# A helical minibinder against a VOC family protein

The starting design was an 89-residue minibinder that laid its first helix across the strands of a VOC family protein, with its second and third helices flanking the site.

Target sequence: MSPSSAREKMSTTQQEQRPMPKLGTLVHFEIPATDAAKVSNFYSQLFGWKFNKWEGSEMPYWLIQHKDATDENDTMGGLFIRQAPNQQFVNYFSVKSVEDSTKQATSLGAKVVMDKQEIPNVGWFSILNDPDGNTFALFQSSGRGM

Starting design: SKDPFGKIAKFPDLFEFFRQIAERLKEAGLIDEKEEERLRKKFQKLLRKMYEKKIDFAPLLEILKKILSIPDPKDMKKRFLKALKEYLR

Here is the predicted structure of the unmutated complex.
Amino acid sequence: MSPSSAREKMSTTQQEQRPMPKLGTLVHFEIPATDAAKVSNFYSQLFGWKFNKWEGSEMPYWLIQHKDATDENDTMGGLFIRQAPNQQFVNYFSVKSVEDSTKQATSLGAKVVMDKQEIPNVGWFSILNDPDGNTFALFQSSGRGM
Amino acid sequence: SKDPFGKIAKFPDLFEFFRQIAERLKEAGLIDEKEEERLRKKFQKLLRKMYEKKIDFAPLLEILKKILSIPDPKDMKKRFLKALKEYLR
């Protein structure tokens, strides 16, 4: 075993220091679909997206990856079966503090759907409606994987 | 490392049922803005409870689908209030 092999392993360790997402950066999106096969086929043909059914969900849910993704951690979003009429895309935005950003959003006219909740070992989220009624979510990473 | 967002994707969808039920009740003159806000807060508590207690959402989903399909707004309101009461107990 050569010294260069040990050096390569040390270089790989530096990748654990990923920068935190910028405030307001889209970190996940969800596409509602009445016909999941039809919608997933549309985006697969348009963008080459990969759809992988997720066994950990209580309802049918597919993880969405870019065509070049090689790791399930490279998930961009999800596709789920629409239940409520007119349910639309839901976008998830990174923030430094879900609590603070939820308060600021309500002072700007948003309404709370679900206040701050923890996702164990991952972070925190809240779900809101903007002043025009669009549903979106805020996400705060716990910093794991940095 | 698994995508955690799939576990919470149902909550915007469930809340959309509340919005459409509330809209129907307001259009019928059965609730005003104050009552809608009180019901909104109760529905928020319901969603919080479902998440924290890991309550199976499928039965609630079926109930909400039935409620939204009720033609008579007075009966819709009665059934909706009953469902809220049952889930918040």
């Amino acid at each position: 075993m050569s010294p260069s092999s040990a050096r390569e392993k040390m270089s790989t360790t530096q990748q654990e220091q990923r920068p935190m997402p910028k405030l307001g950066t889209l970190v996940h999106f969800e596409i509602p679909a009445t016909d999941a096969a039809k919608v997933s086929n549309f985006y697969s043909q348009l963008f080459g997206w990969k759809f992988n059914k997720w066994e950990g969900s209580e309802m049918p849910y597919w993880l969405i990856q870019h065509k070049d993704a090689t790791d399930e951690n490279d998930t961009m979003g999800g596709l789920f079966i629409r239940q409520a009429p007119n349910q639309q895309f839901v976008n998830y935005f990174s923030v430094k503090s879900v609590e603070d950003s939820t308060k600021q959003a309500t002072s700007l006219g948003a309404k709370v759907v679900m206040d701050k909740q923890e996702i164990p070992n991952v972070g925190w989220f809240s779900i809101l409606n903007d002043p025009d009624g669009n549903t979106f979510a805020l996400f705060q990473s716990s910093g794991r994987g940095m | 490392s698994k995508d955690p967002f799939g576990k919470i994707a149902k909550f915007p969808d469930l809340f959309e049922f509340f919005r459409q039920i509330a809209e129907r009740l307001k259009e019928a003159g059965l609730i005003d803005e104050k009552e809608e806000e009180r019901l909104r807060k109760k529905f928020q508590k319901l969603l919080r409870k479902m998440y924290e207690k890991k309550i199976d959402f499928a039965p609630l989903l079926e109930i909400l689908k039935k409620i939204l399909s009720i033609p008579d707004p007075k009966d819709m309101k009665k059934r909706f209030l009953k469902a809220l009461k049952e889930y918040l107990r």

On helix 1, the binder's Phe5, Ile8, Phe11 and Pro12 covered a largely hydrophobic target surface that included Tyr92, Met114, Phe125 and Ile127. Helix 2 followed the target from Lys111 to Glu118, and helix 3 reached the loops bearing Met59 and Gln83.

All structures and binding outcomes here were computed, not measured. Each candidate carried replacements in the binder and was compared with the current lead, initially the starting design.

## The N-terminus and the flanking helices

Aspartate 3 to glutamate was paired with glutamate 16 to methionine. The original residues touched the target's Leu63 and Ala84, respectively. Computed binding went down sharply. No reliable pose emerged, and the effects of the longer acid and the lost charge could not be separated.

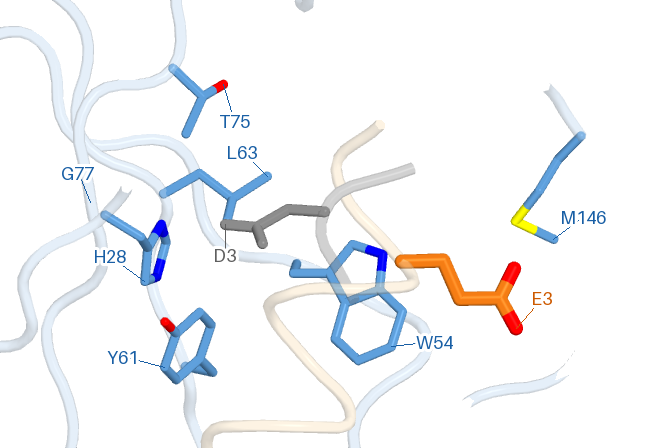
Aspartate 3 to glutamate near the target's Trp54, Leu63 and Thr75, with the old side chain gray, the new one orange and target residues blue. Each close-up shows one of several predicted models, with close polar atoms joined by dashes; the discussion ignores those that don't recur across predictions.

Another candidate combined lysine 7 to isoleucine with tyrosine 51 to histidine. The lysine lay against the target's Trp54, while the tyrosine touched Met114, Gln117 and Phe125 and hydrogen-bonded to the Glu118 backbone. This was a much poorer predicted binder. Its placement was uncertain, and either shorter side chain may have given up useful packing.

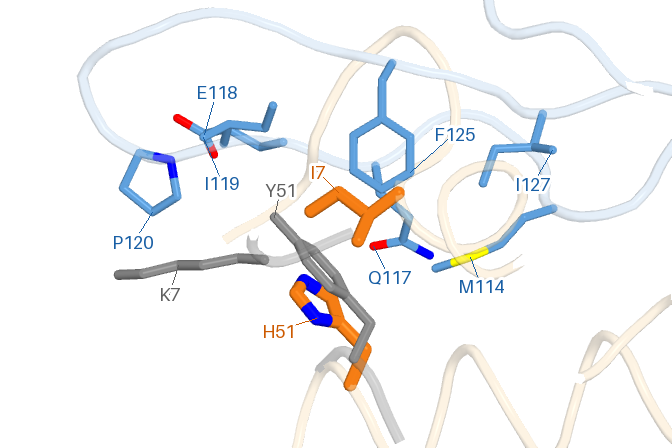
Tyrosine 51 to histidine and lysine 7 to isoleucine, overlaid on the earlier pose, with the target's Met114, Gln117 and Phe125.

Lysine 2 to glutamate reversed a charge that formed a salt bridge with the target's Glu72. The candidate came out far behind in the prediction. It had no dependable pose, perhaps because this particular design relied on that pairing.

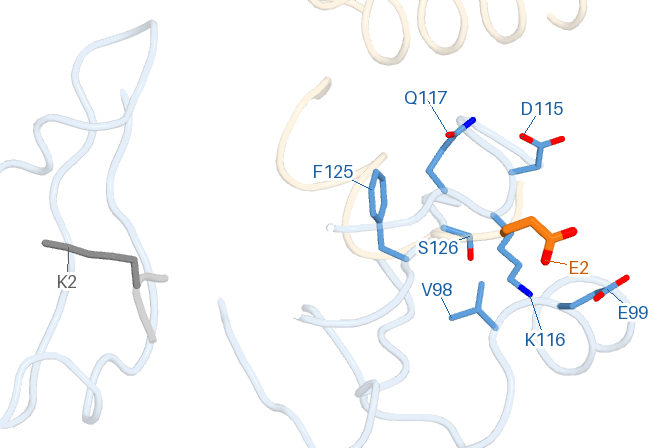
Lysine 2 to glutamate, overlaid on the earlier pose, with the target's Glu99, Asp115 and Lys116.

Phenylalanine 15 to histidine, at a contact with the target's Val113, accompanied tyrosine 51 to histidine, beside Met114 and Phe125. Computed binding dropped steeply, leaving no trustworthy pose. Both rings had become smaller and more polar, which probably suited these greasy neighbours less well.

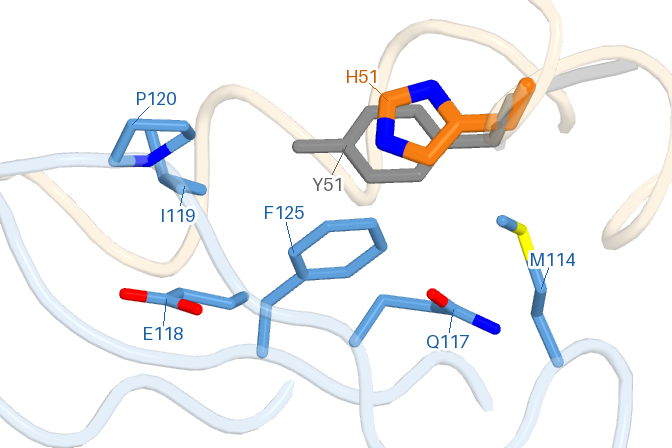
Tyrosine 51 to histidine, overlaid on the earlier pose, by the target's Met114, Ile119 and Phe125.

Glycine 6 to alanine added a methyl group where helix 1 only grazed the target's Glu30, Trp54, Ser57 and Tyr61. The result was a far poorer predicted binder that could not be placed with confidence. The helix may have passed too close to leave room for a side chain.

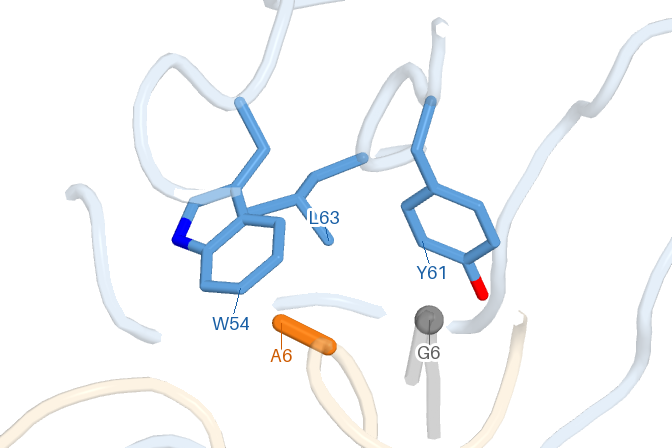
Glycine 6 to alanine beside the target's Trp54, Tyr61 and Leu63.

Phenylalanine 5 to glycine came with phenylalanine 17 to tyrosine. The first ring nestled among the target's His28, Tyr92 and Phe139, and the second rested on Gln83 and Ala84. The pair fell far behind in the prediction, with no settled pose. Emptying an aromatic pocket was a plausible cause, though the added hydroxyl was not tested alone.

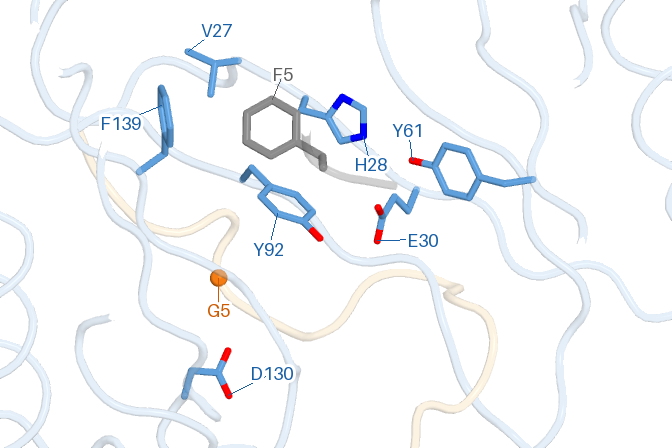
Phenylalanine 5 to glycine, overlaid on the earlier pose, among the target's His28, Tyr92 and Phe139.

Phenylalanine 57 to proline altered a helix 3 residue lying on the target's Glu58 and Met59. Computed binding went down heavily, and the pose was unresolved. Proline lacks both the aromatic ring and a backbone NH, so packing or local structure could have suffered.

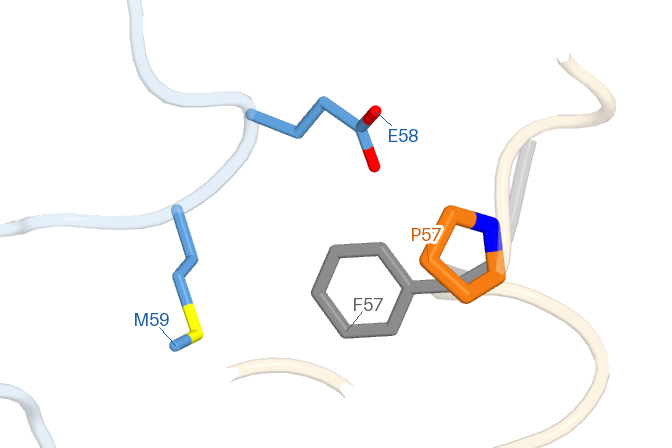
Phenylalanine 57 to proline, overlaid on the earlier pose, next to the target's Glu58 and Met59.

## The middle of helix 1 and the Val112 strand

Aspartate 13 to glutamine was combined with glutamate 16 to aspartate. Asp13 touched the target's Phe80, Gln83 and Gln87 and hydrogen-bonded to the backbones of Gln83 and Ala84; Glu16 touched Ala84. This candidate was a better predicted binder and became the current lead.

The binder's Gln13 now lay on the target's Met59 and Phe80, with its backbone hydrogen-bonded to Gln87, which Asp16 also touched. A neutral amide may have been easier to bury than an acid, but neither replacement was isolated. Elsewhere, the binder's Asp3 gained a hydrogen bond to the target's Thr75, and Lys2 lost its salt bridge.

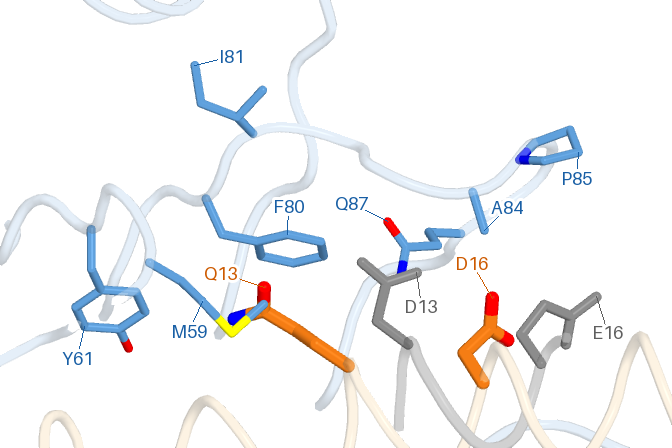
Aspartate 13 to glutamine and glutamate 16 to aspartate, near the target's Met59, Phe80 and Gln87.

Arginine 40 to phenylalanine changed a residue that lay along the target's Val112 and Val113, hydrogen-bonded to their backbones and formed a salt bridge with Asp115. Computed binding went down substantially. The ring still touched both valines but made none of the polar bonds, suggesting that packing alone was insufficient.

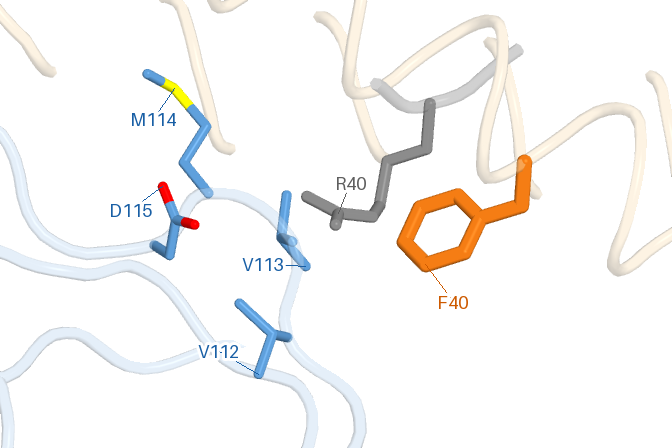
Arginine 40 to phenylalanine beside the target's Val112, Val113 and Asp115.

Phenylalanine 11 to isoleucine and leucine 61 to valine shrank two hydrophobic residues, the first touching the target's Met114 and Phe125, the second Met59 and Gln83. The prediction put this candidate far behind. The binder's Ile11 kept its partners and added the target's Ile127, but Val61 lost Met59 and the pose shifted. The branched side chains may have seated the helices less well.

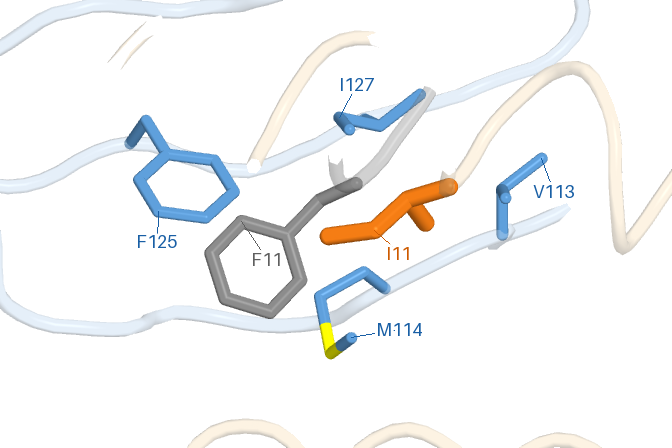
Phenylalanine 11 to isoleucine against the target's Met114, Phe125 and Ile127.

Lysine 2 to leucine was tried with alanine 9 to isoleucine. The lysine by now only brushed the target's Asn73, and the alanine sat against Tyr61. Together they made a much poorer predicted binder. The binder's Leu2 found no stable partner, while Ile9 touched the target's Glu30, Tyr61 and Phe80. Its bulk may have disturbed the binder's Gln13, which lost hold of the target's Met59 and Gln87.

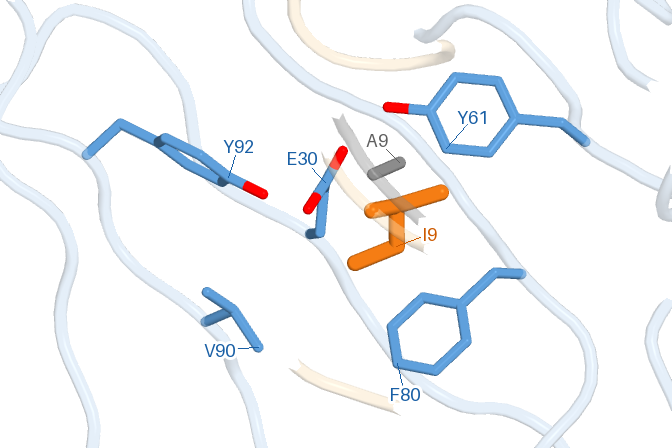
Alanine 9 to isoleucine among the target's Glu30, Tyr61 and Phe80.

Arginine 40 to histidine joined glutamine 44 to asparagine. The arginine bonded to the target's Val112, Val113 and Asp115, while the glutamine touched Met114 and hydrogen-bonded to Asp115's backbone and side chain. Computed binding fell sharply, and no convincing pose remained. The shorter side chains may have been unable to reach those partners.

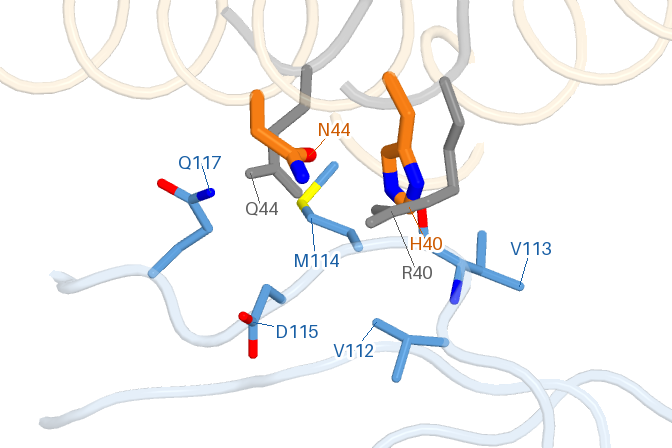
Arginine 40 to histidine and glutamine 44 to asparagine, along the target's Val112 to Asp115.

## The Pro85 loop, the aromatic patch and the rim

Glutamine 20 to tyrosine replaced a residue that hydrogen-bonded to the target's Pro85 backbone. The candidate came out ahead in the prediction and became the current lead. The tyrosine lay against the target's Ala84 and Asn86 and hydrogen-bonded to the Gln87 backbone, while the binder's Asp16 gained a hydrogen bond to Gln87. A broad ring with a polar tip probably suited this loop by both covering it and bonding to it.

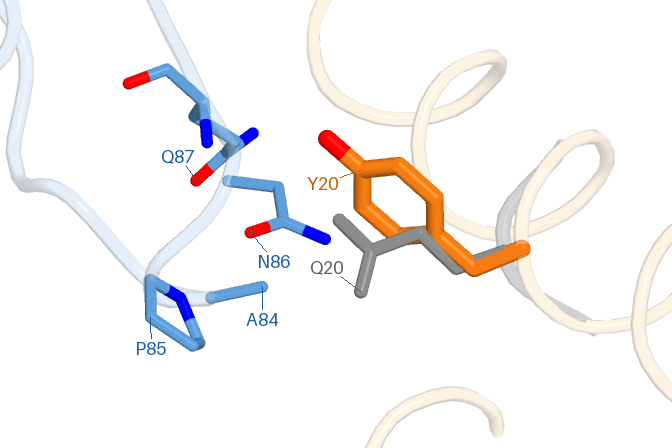
Glutamine 20 to tyrosine at the target's Ala84, Pro85, Asn86 and Gln87.

Lysine 2 to glutamate was next paired with tyrosine 51 to histidine. In this lead, the lysine touched the target's Met146 and the tyrosine Ile119. Computed binding went far down. Glu2 merely skimmed the target's Trp54; His51 left Ile119 for Gln117, Phe125 and the Glu118 backbone. The binder's Pro4 and Ile8 both lost the target's Phe139, hinting that helix 1 sat less snugly.

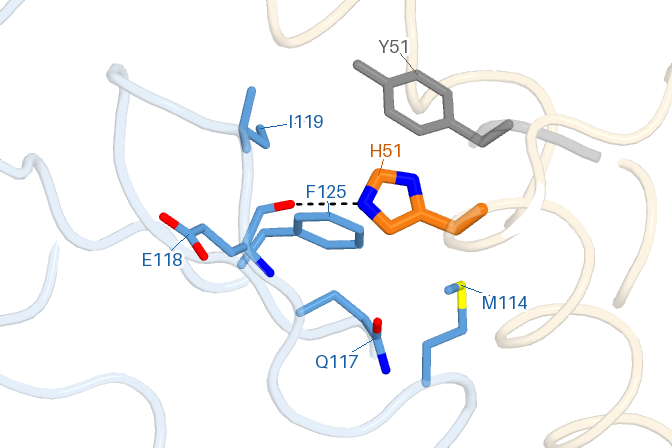
Tyrosine 51 to histidine near the target's Gln117, Glu118, Ile119 and Phe125.

Phenylalanine 5 to methionine exchanged a ring held by the target's Val27, His28, Tyr92 and Phe139 for a flexible chain. This was a markedly poorer predicted binder. Methionine kept those neighbours except Val27, and the binder's Pro4 and Ile8 lost contact with Phe139. The pocket apparently preferred a rigid aromatic ring.

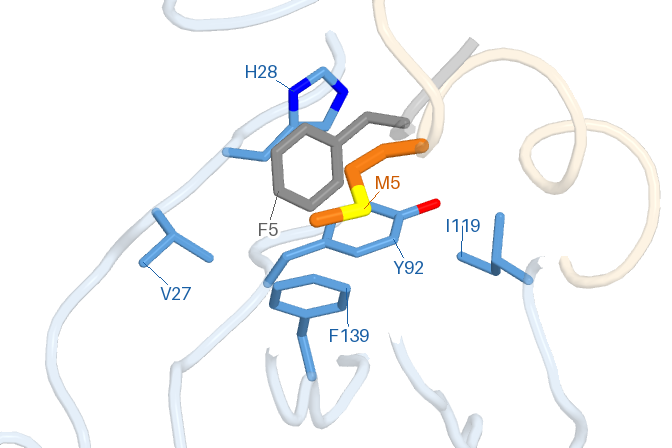
Phenylalanine 5 to methionine among the target's Val27, His28, Tyr92 and Phe139.

Lysine 2 to glutamate was then made alone, at the contact with the target's Met146. Computed binding was essentially unchanged, and the current lead stayed. The glutamate made only glancing contact with the target's Trp54. With no salt bridge left to lose, the position seemed tolerant, which implicated His51 in this lead's earlier double replacement.

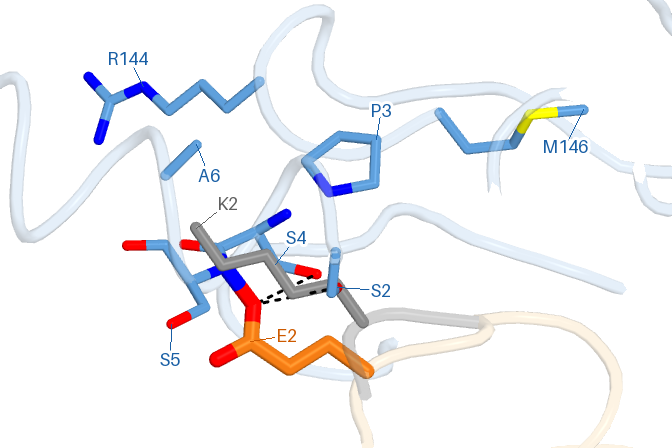
Lysine 2 to glutamate near the target's Ser4, Arg144 and Met146.

## The interface as a whole

The best design carried aspartate 13 to glutamine, glutamate 16 to aspartate and glutamine 20 to tyrosine. It came out far ahead of the start in the prediction, with a confidently modelled interface.

Final design: SKDPFGKIAKFPQLFDFFRYIAERLKEAGLIDEKEEERLRKKFQKLLRKMYEKKIDFAPLLEILKKILSIPDPKDMKKRFLKALKEYLR

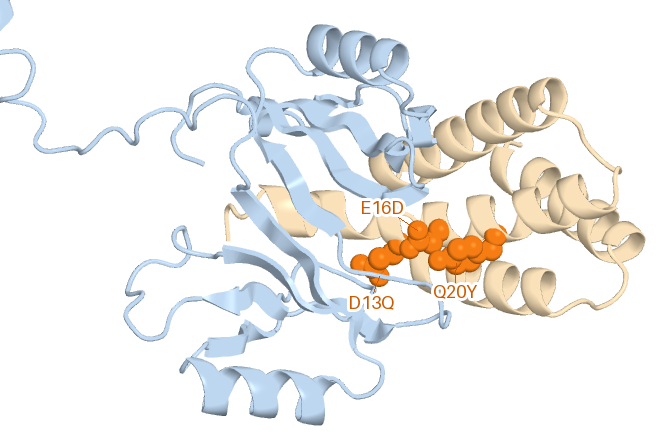
The final complex, with the target pale blue, the binder pale orange and the side chains that differ from the start as orange spheres.

The predictions favored a close-fitting helix 1, with phenylalanine at binder position 5 in the target's aromatic pocket and glycine at 6. Less certainly, since they were changed only in pairs, they favored a small residue at 9 and phenylalanines at 11 and 15. Around the target's Phe80 and Gln87, they favored the binder's Gln13 and Asp16 together, plus Tyr20.

On the flanks, the predictions preferred arginine at binder position 40 for the target's strand backbone and Asp115, probably supported by glutamine at 44, along with tyrosine at 51 and phenylalanine at 57. They argued against crowding helix 1, shrinking the aromatic anchors or trading helix 2's polar bonds for packing alone.